The target was an EF-Tu/IF-2/RF-3 family GTPase from Eubacteriales. Its site combined a surface of beta strands, the adjoining loops and a helical stretch near the N-terminus.

Target sequence: MRLFDFLKKTKTDVELYYEEREKQERNASSFCNFGENETFRLTVQDAFSIFGRGTVVVGKIEYGTIKVGDILTLQRIDGTSREVSVMRIELFRKMVNTASAGENVGILLGEIGRNQVGKEDILIK

The starting design, an 84-residue helical minibinder: MSEIDKWFEENKDEGKELFKKYVDEGKSLEEIIEKLIKRFGPSDTTLDWYLFIVRLLREIFGVELSNELKDEIGSIIEKVLKKQ

Co-folded model of the target and the binder:
């Protein structure tokens, strides 16, 4: 395999770049009250699918605690939402059953595809 | 500085050299990831290797990776770690 073959795979997702901050500022003012009822919050920094298992979201826990088996609400940047389940939680060099504020995590969400989650989406409990 | 940031900075130069070498040798992406995990891997998680490989490729190519490539990388890592 040649470096040119990898270049064909390194396409930029233009939608991730040019809308991040402008949308966040304009939409954040309409969502200010969501945090008052939350027991957990994580903003998605990255995501990837694992074939046959689900989608891993990567981010830092802003506040609260989650555990394997929790049901979270995924709030999409487009304003839609859905329920997702926590199947696995990873920290640096260990798999854990619970994680709390301040930790950088990968969370495997079951039965959700790549197109159903993206950068800047929010997980709450 | 997070622990994953330190791990990456310590190993990225060797990782880039090995990646380029294996690409020149005609190895598949799965073979390359397997060899990198064998070379650098104590018992790291799928998250660790995803972040390492994705950051490595971003620095080699200078651009953001497509979602399709990210998913391929994550699935390969899971497959390789499962064989251990």
């Amino acid at each position: 395999m040649r470096l040119f073959d990898f270049l064909k795979k390194t396409k930029t997702d233009v939608e991730l770049y040019y809308e991040e901050r402008e949308k966040q500022e304009r939409n954040a003012s309409s969502f200010c009250n969501f945090g008052e009822n939350e027991t957990f919050r994580l903003t998605v920094q990255d995501a990837f699918s694992i074939f046959g298992r689900g989608t891993v979201v990567v981010g830092k826990i802003e506040y609260g605690t989650i555990k394997v088996g929790d049901i979270l609400t995924l709030q999409r940047i487009d304003g839609t939402s859905r329920e997702v389940s926590v199947m696995r939680i990873e920290l640096f060099r260990k798999m854990v059953n619970t994680a709390s504020a301040g930790e950088n995590v990968g969370i495997l969400l079951g039965e959700i595809g790549r197109n159903q989650v993206g950068k800047e989406d929010i997980l709450i409990k | 500085m997070s622990e994953i940031d330190k791990w990456f900075e310590e190993n990225k130069d060797e990782g880039k050299e090995l990646f380029k070498k294996y690409v020149d040798e005609g190895k598949s992406l799965e073979e390359i990831i397997e060899k990198l995990i064998k070379r650098f891997g104590p018992s790291d998680t799928t998250l660790d290797w995803y972040l390492f490989i994705v950051r490595l490729l971003r620095e080699i190519f200078g651009v953001e990776l497509s979602n399709e490539l990210k998913d391929e990388i994550g699935s390969i890592i899971e497959k390789v770690l499962k064989k251990q």

All structures and binding effects described here were computed, and none was measured. Each variant was built on, and compared with, the best design so far, called the incumbent. Edited residues always belong to the binder.

Variant 1 put proline in place of Leu47, tyrosine in place of Phe61 and of Glu78, and glutamate in place of Lys82. In helix 3, Leu47 had hydrogen-bonded through its backbone to target Glu90, and Phe61 had rested against the target's N-terminal helix. In helix 4, Glu78 had formed salt bridges with target Arg53 and Arg88, while Lys82 sat near the like-charged Arg53.

Predicted affinity was much lower. Glu82 paired with target Arg53 and Tyr78 hydrogen-bonded to it, but Pro47 lost the backbone bond. Proline lacks an amide hydrogen, making it a suspect, although the combined edits prevented assigning blame.

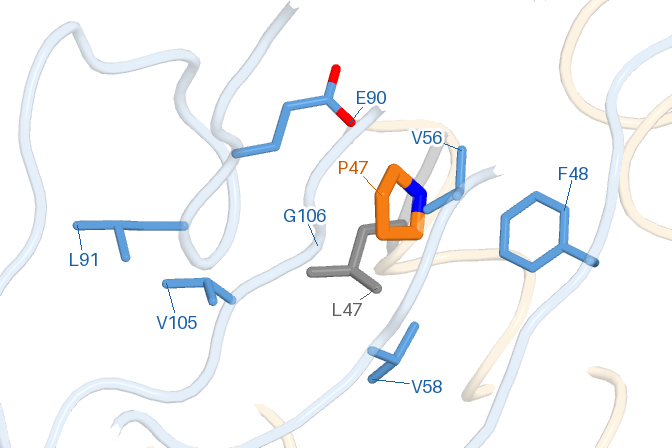
Proline (orange) in place of Leu47 (gray), with target residues including Val58, Glu90 and Gly106 in blue. Each close-up shows one of several predicted models, with close polar atoms joined by dashes; some don't hold up in repeat predictions, and the text doesn't count them.

Variant 2 carried only leucine in place of Glu78, which had touched target Ile50 as well as the arginines. It was far less likely to bind, by the model. Leucine lay against target Ile50 and Arg53, but the salt bridges vanished, as did binder Ser75's bond to the backbone of target Phe51. A modest aliphatic contact apparently could not repay those losses.

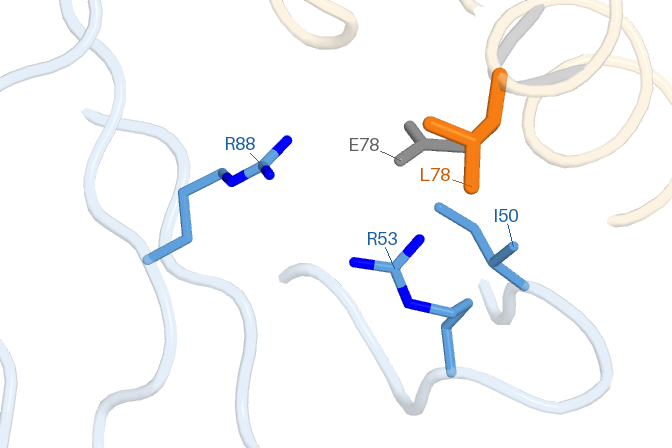
Leucine in place of Glu78, beside target Ile50, Arg53 and Arg88.

Variant 3 had a lone proline in place of Leu47, which had nestled against target Val58, Glu90, Val105 and Gly106. The edit was predicted to impair binding severely. Proline still touched Glu90 and Gly106 but lost the valines and the backbone bond to Glu90. This edit alone could therefore have accounted for variant 1.

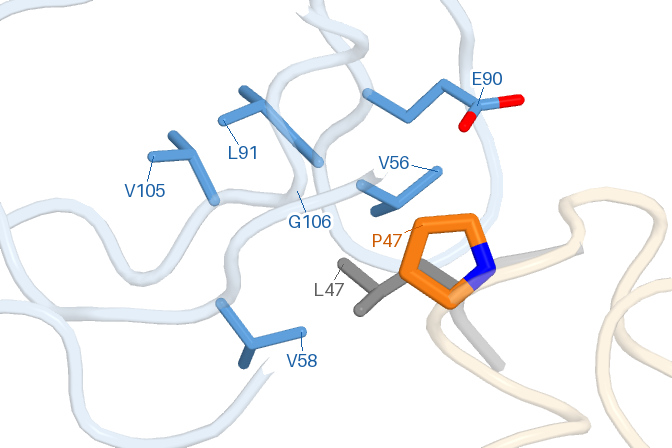
Proline in place of Leu47, near target Val58, Glu90, Val105 and Gly106.

Variant 4 put threonine in place of Leu47, at that same patch around target Glu90. Predicted affinity was higher, and this became the incumbent, carrying Thr47 forward. Threonine kept the backbone bond to Glu90 and added one from its hydroxyl. Both threonine and proline gave up the target valines while binder Leu51 moved against Val58, so hydrogen bonding probably explained their opposite outcomes.

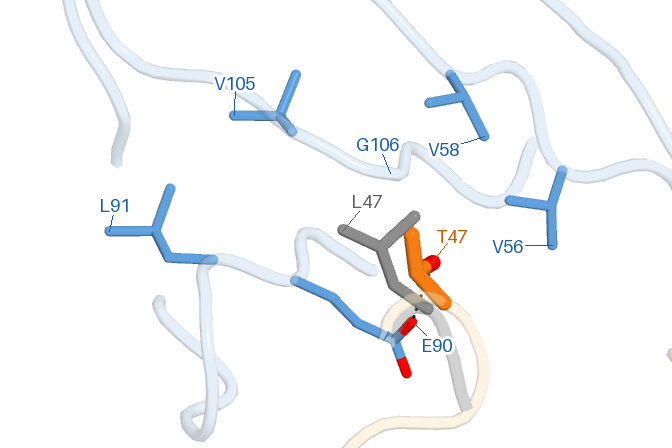
Threonine in place of Leu47, near target Val58, Glu90 and Gly106.

Variant 5 had glutamine in place of Lys27, a loop residue that only grazed target Met1. Predicted affinity was essentially unchanged, and the incumbent stayed. Glutamine was equally peripheral, suggesting that the charge mattered little.

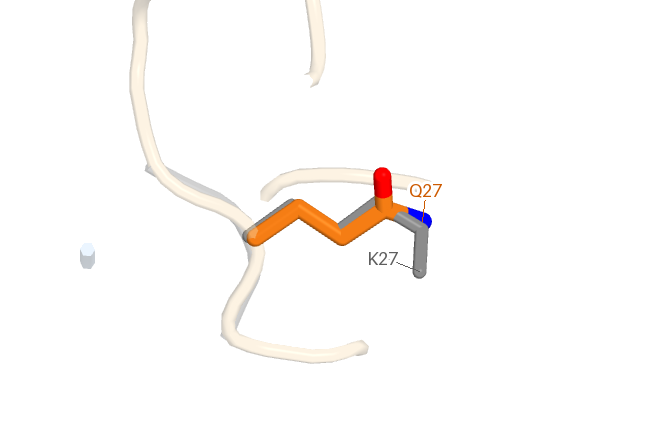
Glutamine in place of Lys27, with no target residue close enough to draw.

Variant 6 introduced glutamate in place of Tyr50, a helix 3 residue that had lain against target Asp46 and Phe48 and hydrogen-bonded to the aspartate. This was expected to reduce affinity sharply. Only the Phe48 contact survived, and binder Thr47 lost its packing against target Glu90. The likely cost was trading a ring and a hydrogen-bond donor for a negative charge near another carboxylate.

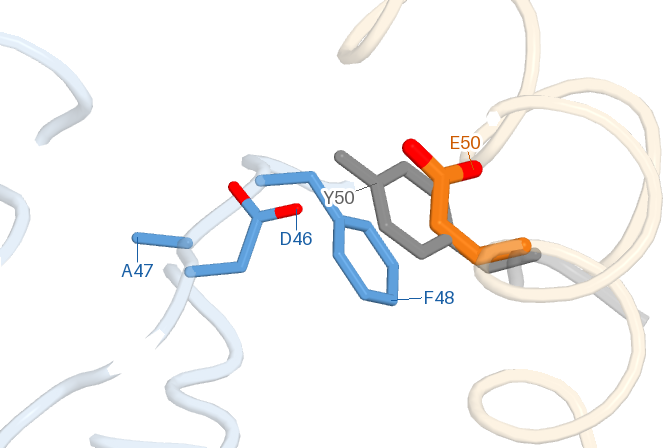
Glutamate in place of Tyr50, beside target Asp46, Ala47 and Phe48.

Variant 7 combined glutamate in place of Lys27, glutamine in place of Tyr50, and aspartate in place of Glu64 and of Glu78. Loop residue Glu64 had touched target Lys11 and Leu16; the others had the contacts already described.

By the model, it was much less likely to bind. Gln50 lost target Asp46, Asp64 lost its backbone bond to target Lys11, and the shorter Asp78 reached target Arg53 but not Arg88. Any of these losses could have contributed.

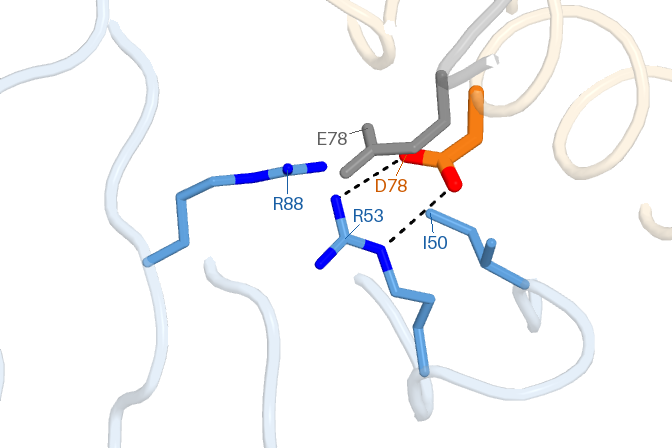
Aspartate in place of Glu78, beside target Ile50, Arg53 and Arg88.

Variant 8 put glutamine in place of Val63, a loop residue resting on target Thr10. The edit was predicted to leave binding about the same and was not kept. Glutamine added a hydrogen bond to Thr10, perhaps worth no more than the bonds to water it displaced.

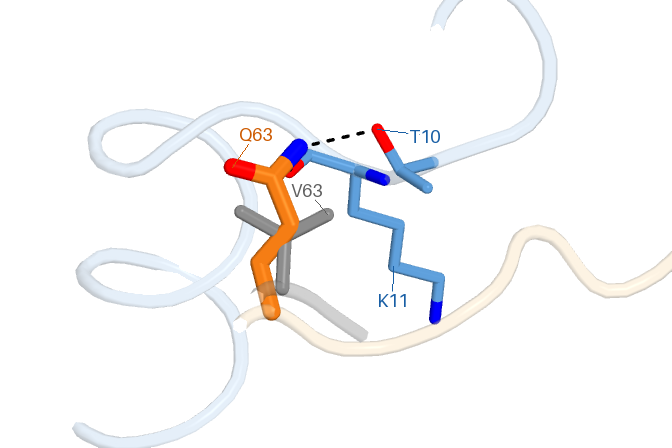
Glutamine in place of Val63, near target Thr10 and Lys11.

Variant 9 had proline in place of Asp44, isoleucine in place of Phe61, methionine in place of Leu69 and valine in place of Asp71. Asp44 had no stable partner. On the target, Phe61 had touched Leu3, Phe6 and Leu7, Leu69 had touched Lys9, and Asp71 had bonded to Ser49's backbone and paired with Arg114.

Predicted affinity was far lower. Pro44 reached target Arg93, but Ile61 retained only Leu7, Met69 had no lasting contact, and Val71 lost the polar bonds. Weakened contacts along helices 3 and 4 plausibly added up.

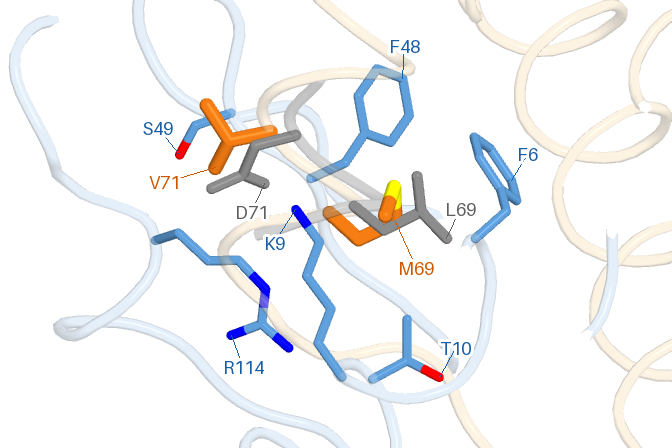
Valine in place of Asp71 and methionine in place of Leu69, with target Lys9, Ser49 and Arg114.

Variant 10 brought aspartate in place of Tyr50, methionine in place of Val63, lysine in place of Asn67 and alanine in place of Ser75. Their respective target partners had been Asp46 and Phe48; Thr10; Arg114; and the Phe51 backbone.

Together the edits were predicted to impair binding greatly. The binder could not be placed reliably, so no contacts could explain the result. Charge repulsion was one possibility, with Asp50 near target Asp46 and Lys67 near target Arg114.

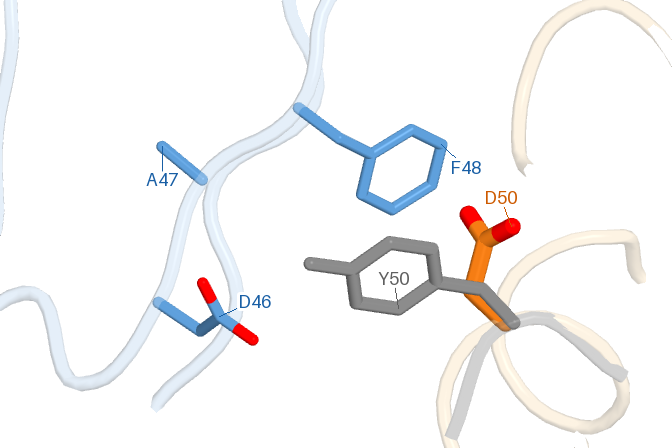
Aspartate in place of Tyr50, laid onto the earlier design's pose beside target Asp46 and Phe48.

Variant 11 used phenylalanine in place of Ile4, tryptophan in place of Ser66, glutamine in place of Leu69 and leucine in place of Gly74. Ile4, in helix 1, had touched target Phe92. Ser66 had bonded to the backbone of target Lys9, Leu69 had leaned on that lysine, and Gly74 had skimmed target Phe48 and Ile50.

The set was expected to reduce affinity greatly. Phe4 kept the Phe92 contact, but the other new residues found no stable partners. The binder shifted, breaking its Lys70 salt bridge with target Asp46. Added bulk at positions 66 and 74 may have displaced helix 4.

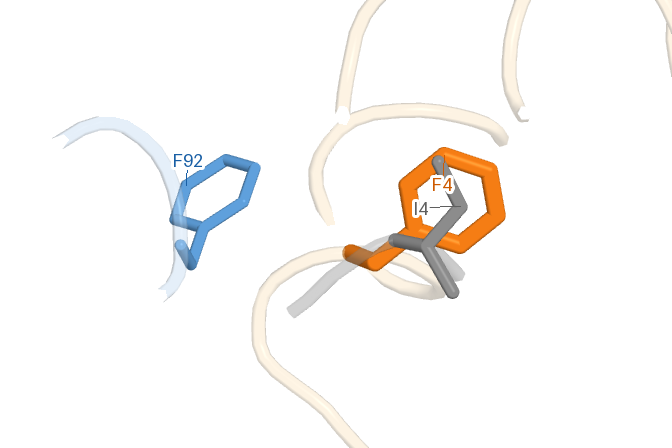
Phenylalanine in place of Ile4 beside target Phe92, with the old binder laid onto the new pose.

Variant 12 put valine in place of Thr46, which from helix 3 had touched target Phe48 and made a backbone bond to target Glu90. It was about as likely to bind, by the model, and was set aside. The similarly shaped valine preserved both interactions, suggesting that this hydroxyl was dispensable.

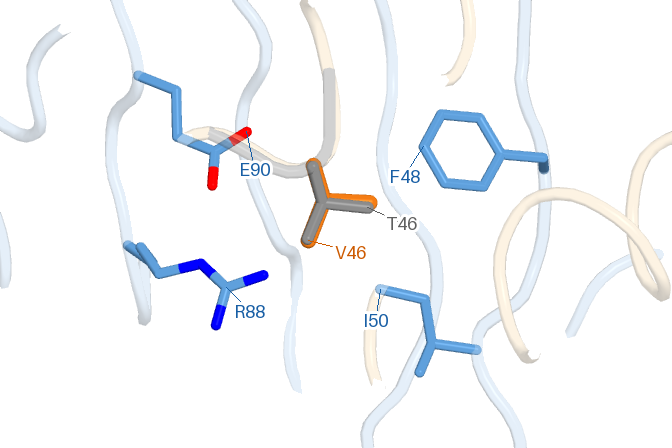
Valine in place of Thr46, near target Phe48 and Glu90.

Variant 13 had arginine in place of Thr45, a loop residue touching target Glu90, Arg93 and Lys94. Predicted affinity held level, so the incumbent remained. Arginine reached target Met95 and formed a salt bridge with Glu90, gains perhaps offset by immobilizing a flexible side chain near other positive charges.

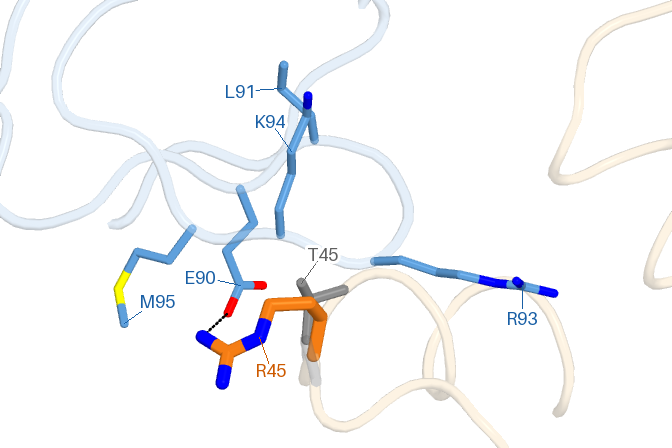
Arginine in place of Thr45, with target Glu90, Arg93, Lys94 and Met95.

Variant 14 put tryptophan in place of Glu78, the partner of target Ile50, Arg53 and Arg88. The edit was expected neither to enhance nor to reduce affinity appreciably, and was dropped. Like leucine, tryptophan lost the salt bridges and lay against Ile50 and Arg53. Its broad ring may have compensated better, since aromatic faces suit arginine's flat, charged group.

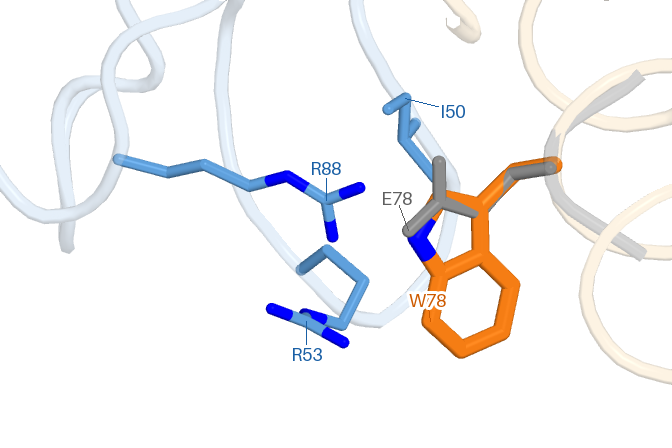
Tryptophan in place of Glu78, beside target Ile50, Arg53 and Arg88.

Variant 15 carried glutamine in place of Asp48, a helix 3 residue that had touched target Phe92 and bonded to the backbone of target Arg93. Predicted affinity was much the same, and the incumbent stood. Glutamine kept only the packing, so that hydrogen bond seemed to contribute little.

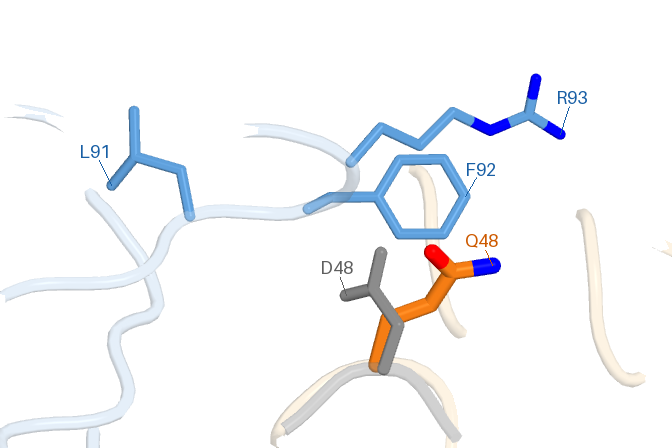
Glutamine in place of Asp48, near target Phe92 and Arg93.

Variant 16 combined phenylalanine in place of Ile4, valine in place of Thr46, and tyrosine in place of Phe61 and of Glu78. Their respective target partners had been Phe92; Phe48 and Glu90; Leu3, Phe6 and Leu7; and Ile50, Arg53 and Arg88.

The combination was predicted to improve binding and became the incumbent, with all its edits carried forward. Phe4 and Val46 kept the old partners, while Tyr61 lost target Phe6. Tyr78 gave up the salt bridges but rested on target Ile50 and Arg53, hydrogen-bonding to the latter. The backbones of binder Phe40 and Asp44 also gained bonds to target Arg93 and Arg88, respectively. Tyrosine's ring and hydroxyl plausibly suited Arg53, but no single edit could be credited.

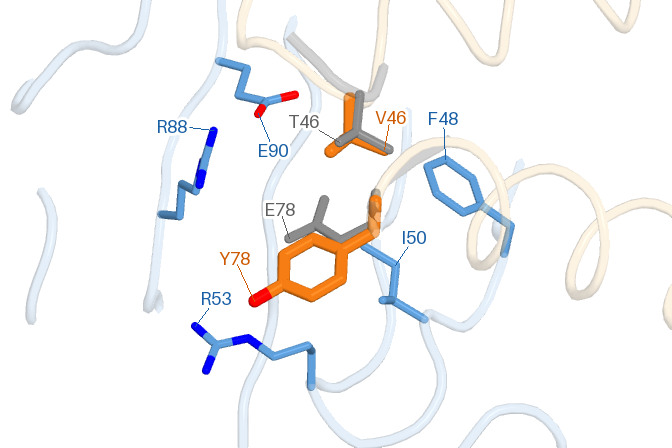
Valine in place of Thr46 and tyrosine in place of Glu78, with target Phe48, Ile50, Arg53 and Glu90.

Variant 17 had isoleucine in place of Asp44, glutamate in place of Lys70, histidine in place of Asp71 and tryptophan in place of Tyr78. On the target, Asp44 had bonded to Arg88, Lys70 and Asp71 had paired with Asp46 and Arg114, and Tyr78 had engaged Ile50 and Arg53.

Predicted affinity was much lower. No dependable arrangement of the complex emerged, leaving the cause uncertain. Reversing the charge facing target Asp46 and removing the one facing Arg114 were plausible contributors.

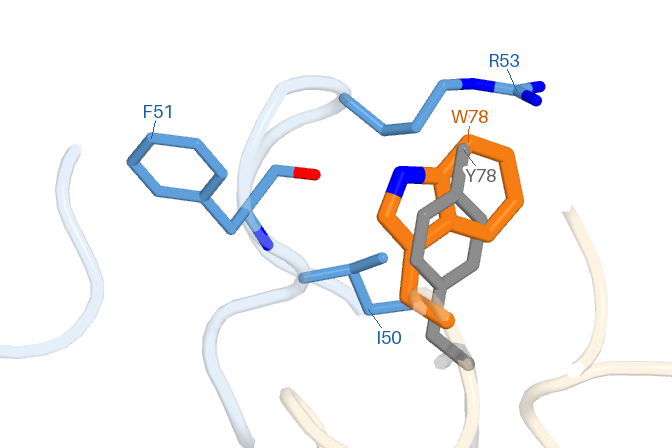
Tryptophan in place of Tyr78, near target Ile50, Phe51 and Arg53.

The best design overall was variant 16, with Phe4, Val46, Thr47, Tyr61 and Tyr78. Its predicted affinity was higher than the starting design's, and its interface was modelled with confidence.

Final sequence: MSEFDKWFEENKDEGKELFKKYVDEGKSLEEIIEKLIKRFGPSDTVTDWYLFIVRLLREIYGVELSNELKDEIGSIIYKVLKKQ

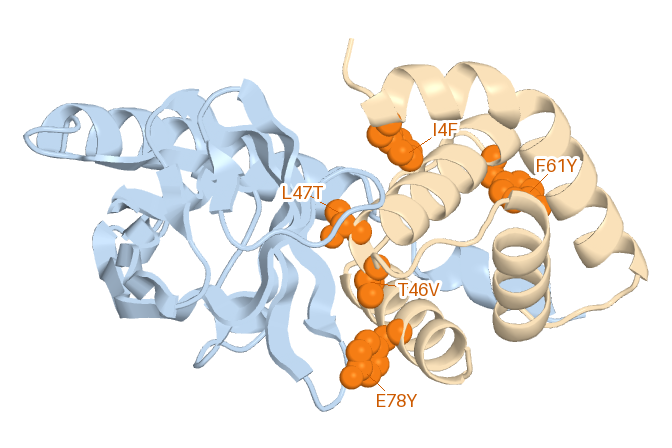
The final complex, with the target pale blue, the binder pale orange and side chains that differ from the start as orange spheres.

The predictions favored a binder that met target Glu90 with both a backbone amide and a hydroxyl, as Thr47 did, and kept Tyr50 against target Asp46 and Phe48. Binder position 78 suited either glutamate, reaching target Arg53 and Arg88, or an aromatic ring against Ile50 and Arg53. Less directly, combined edits supported keeping an aromatic residue at 61, small residues at 66 and 74, and Lys70 and Asp71 opposite target Asp46 and Arg114. Binder positions 27, 45, 46, 48 and 63 tolerated the single edits tried. The predictions argued against proline at 47, acidic residues at 50 and leucine at 78, and, more tentatively, against disrupting the charge pairs at 70 and 71.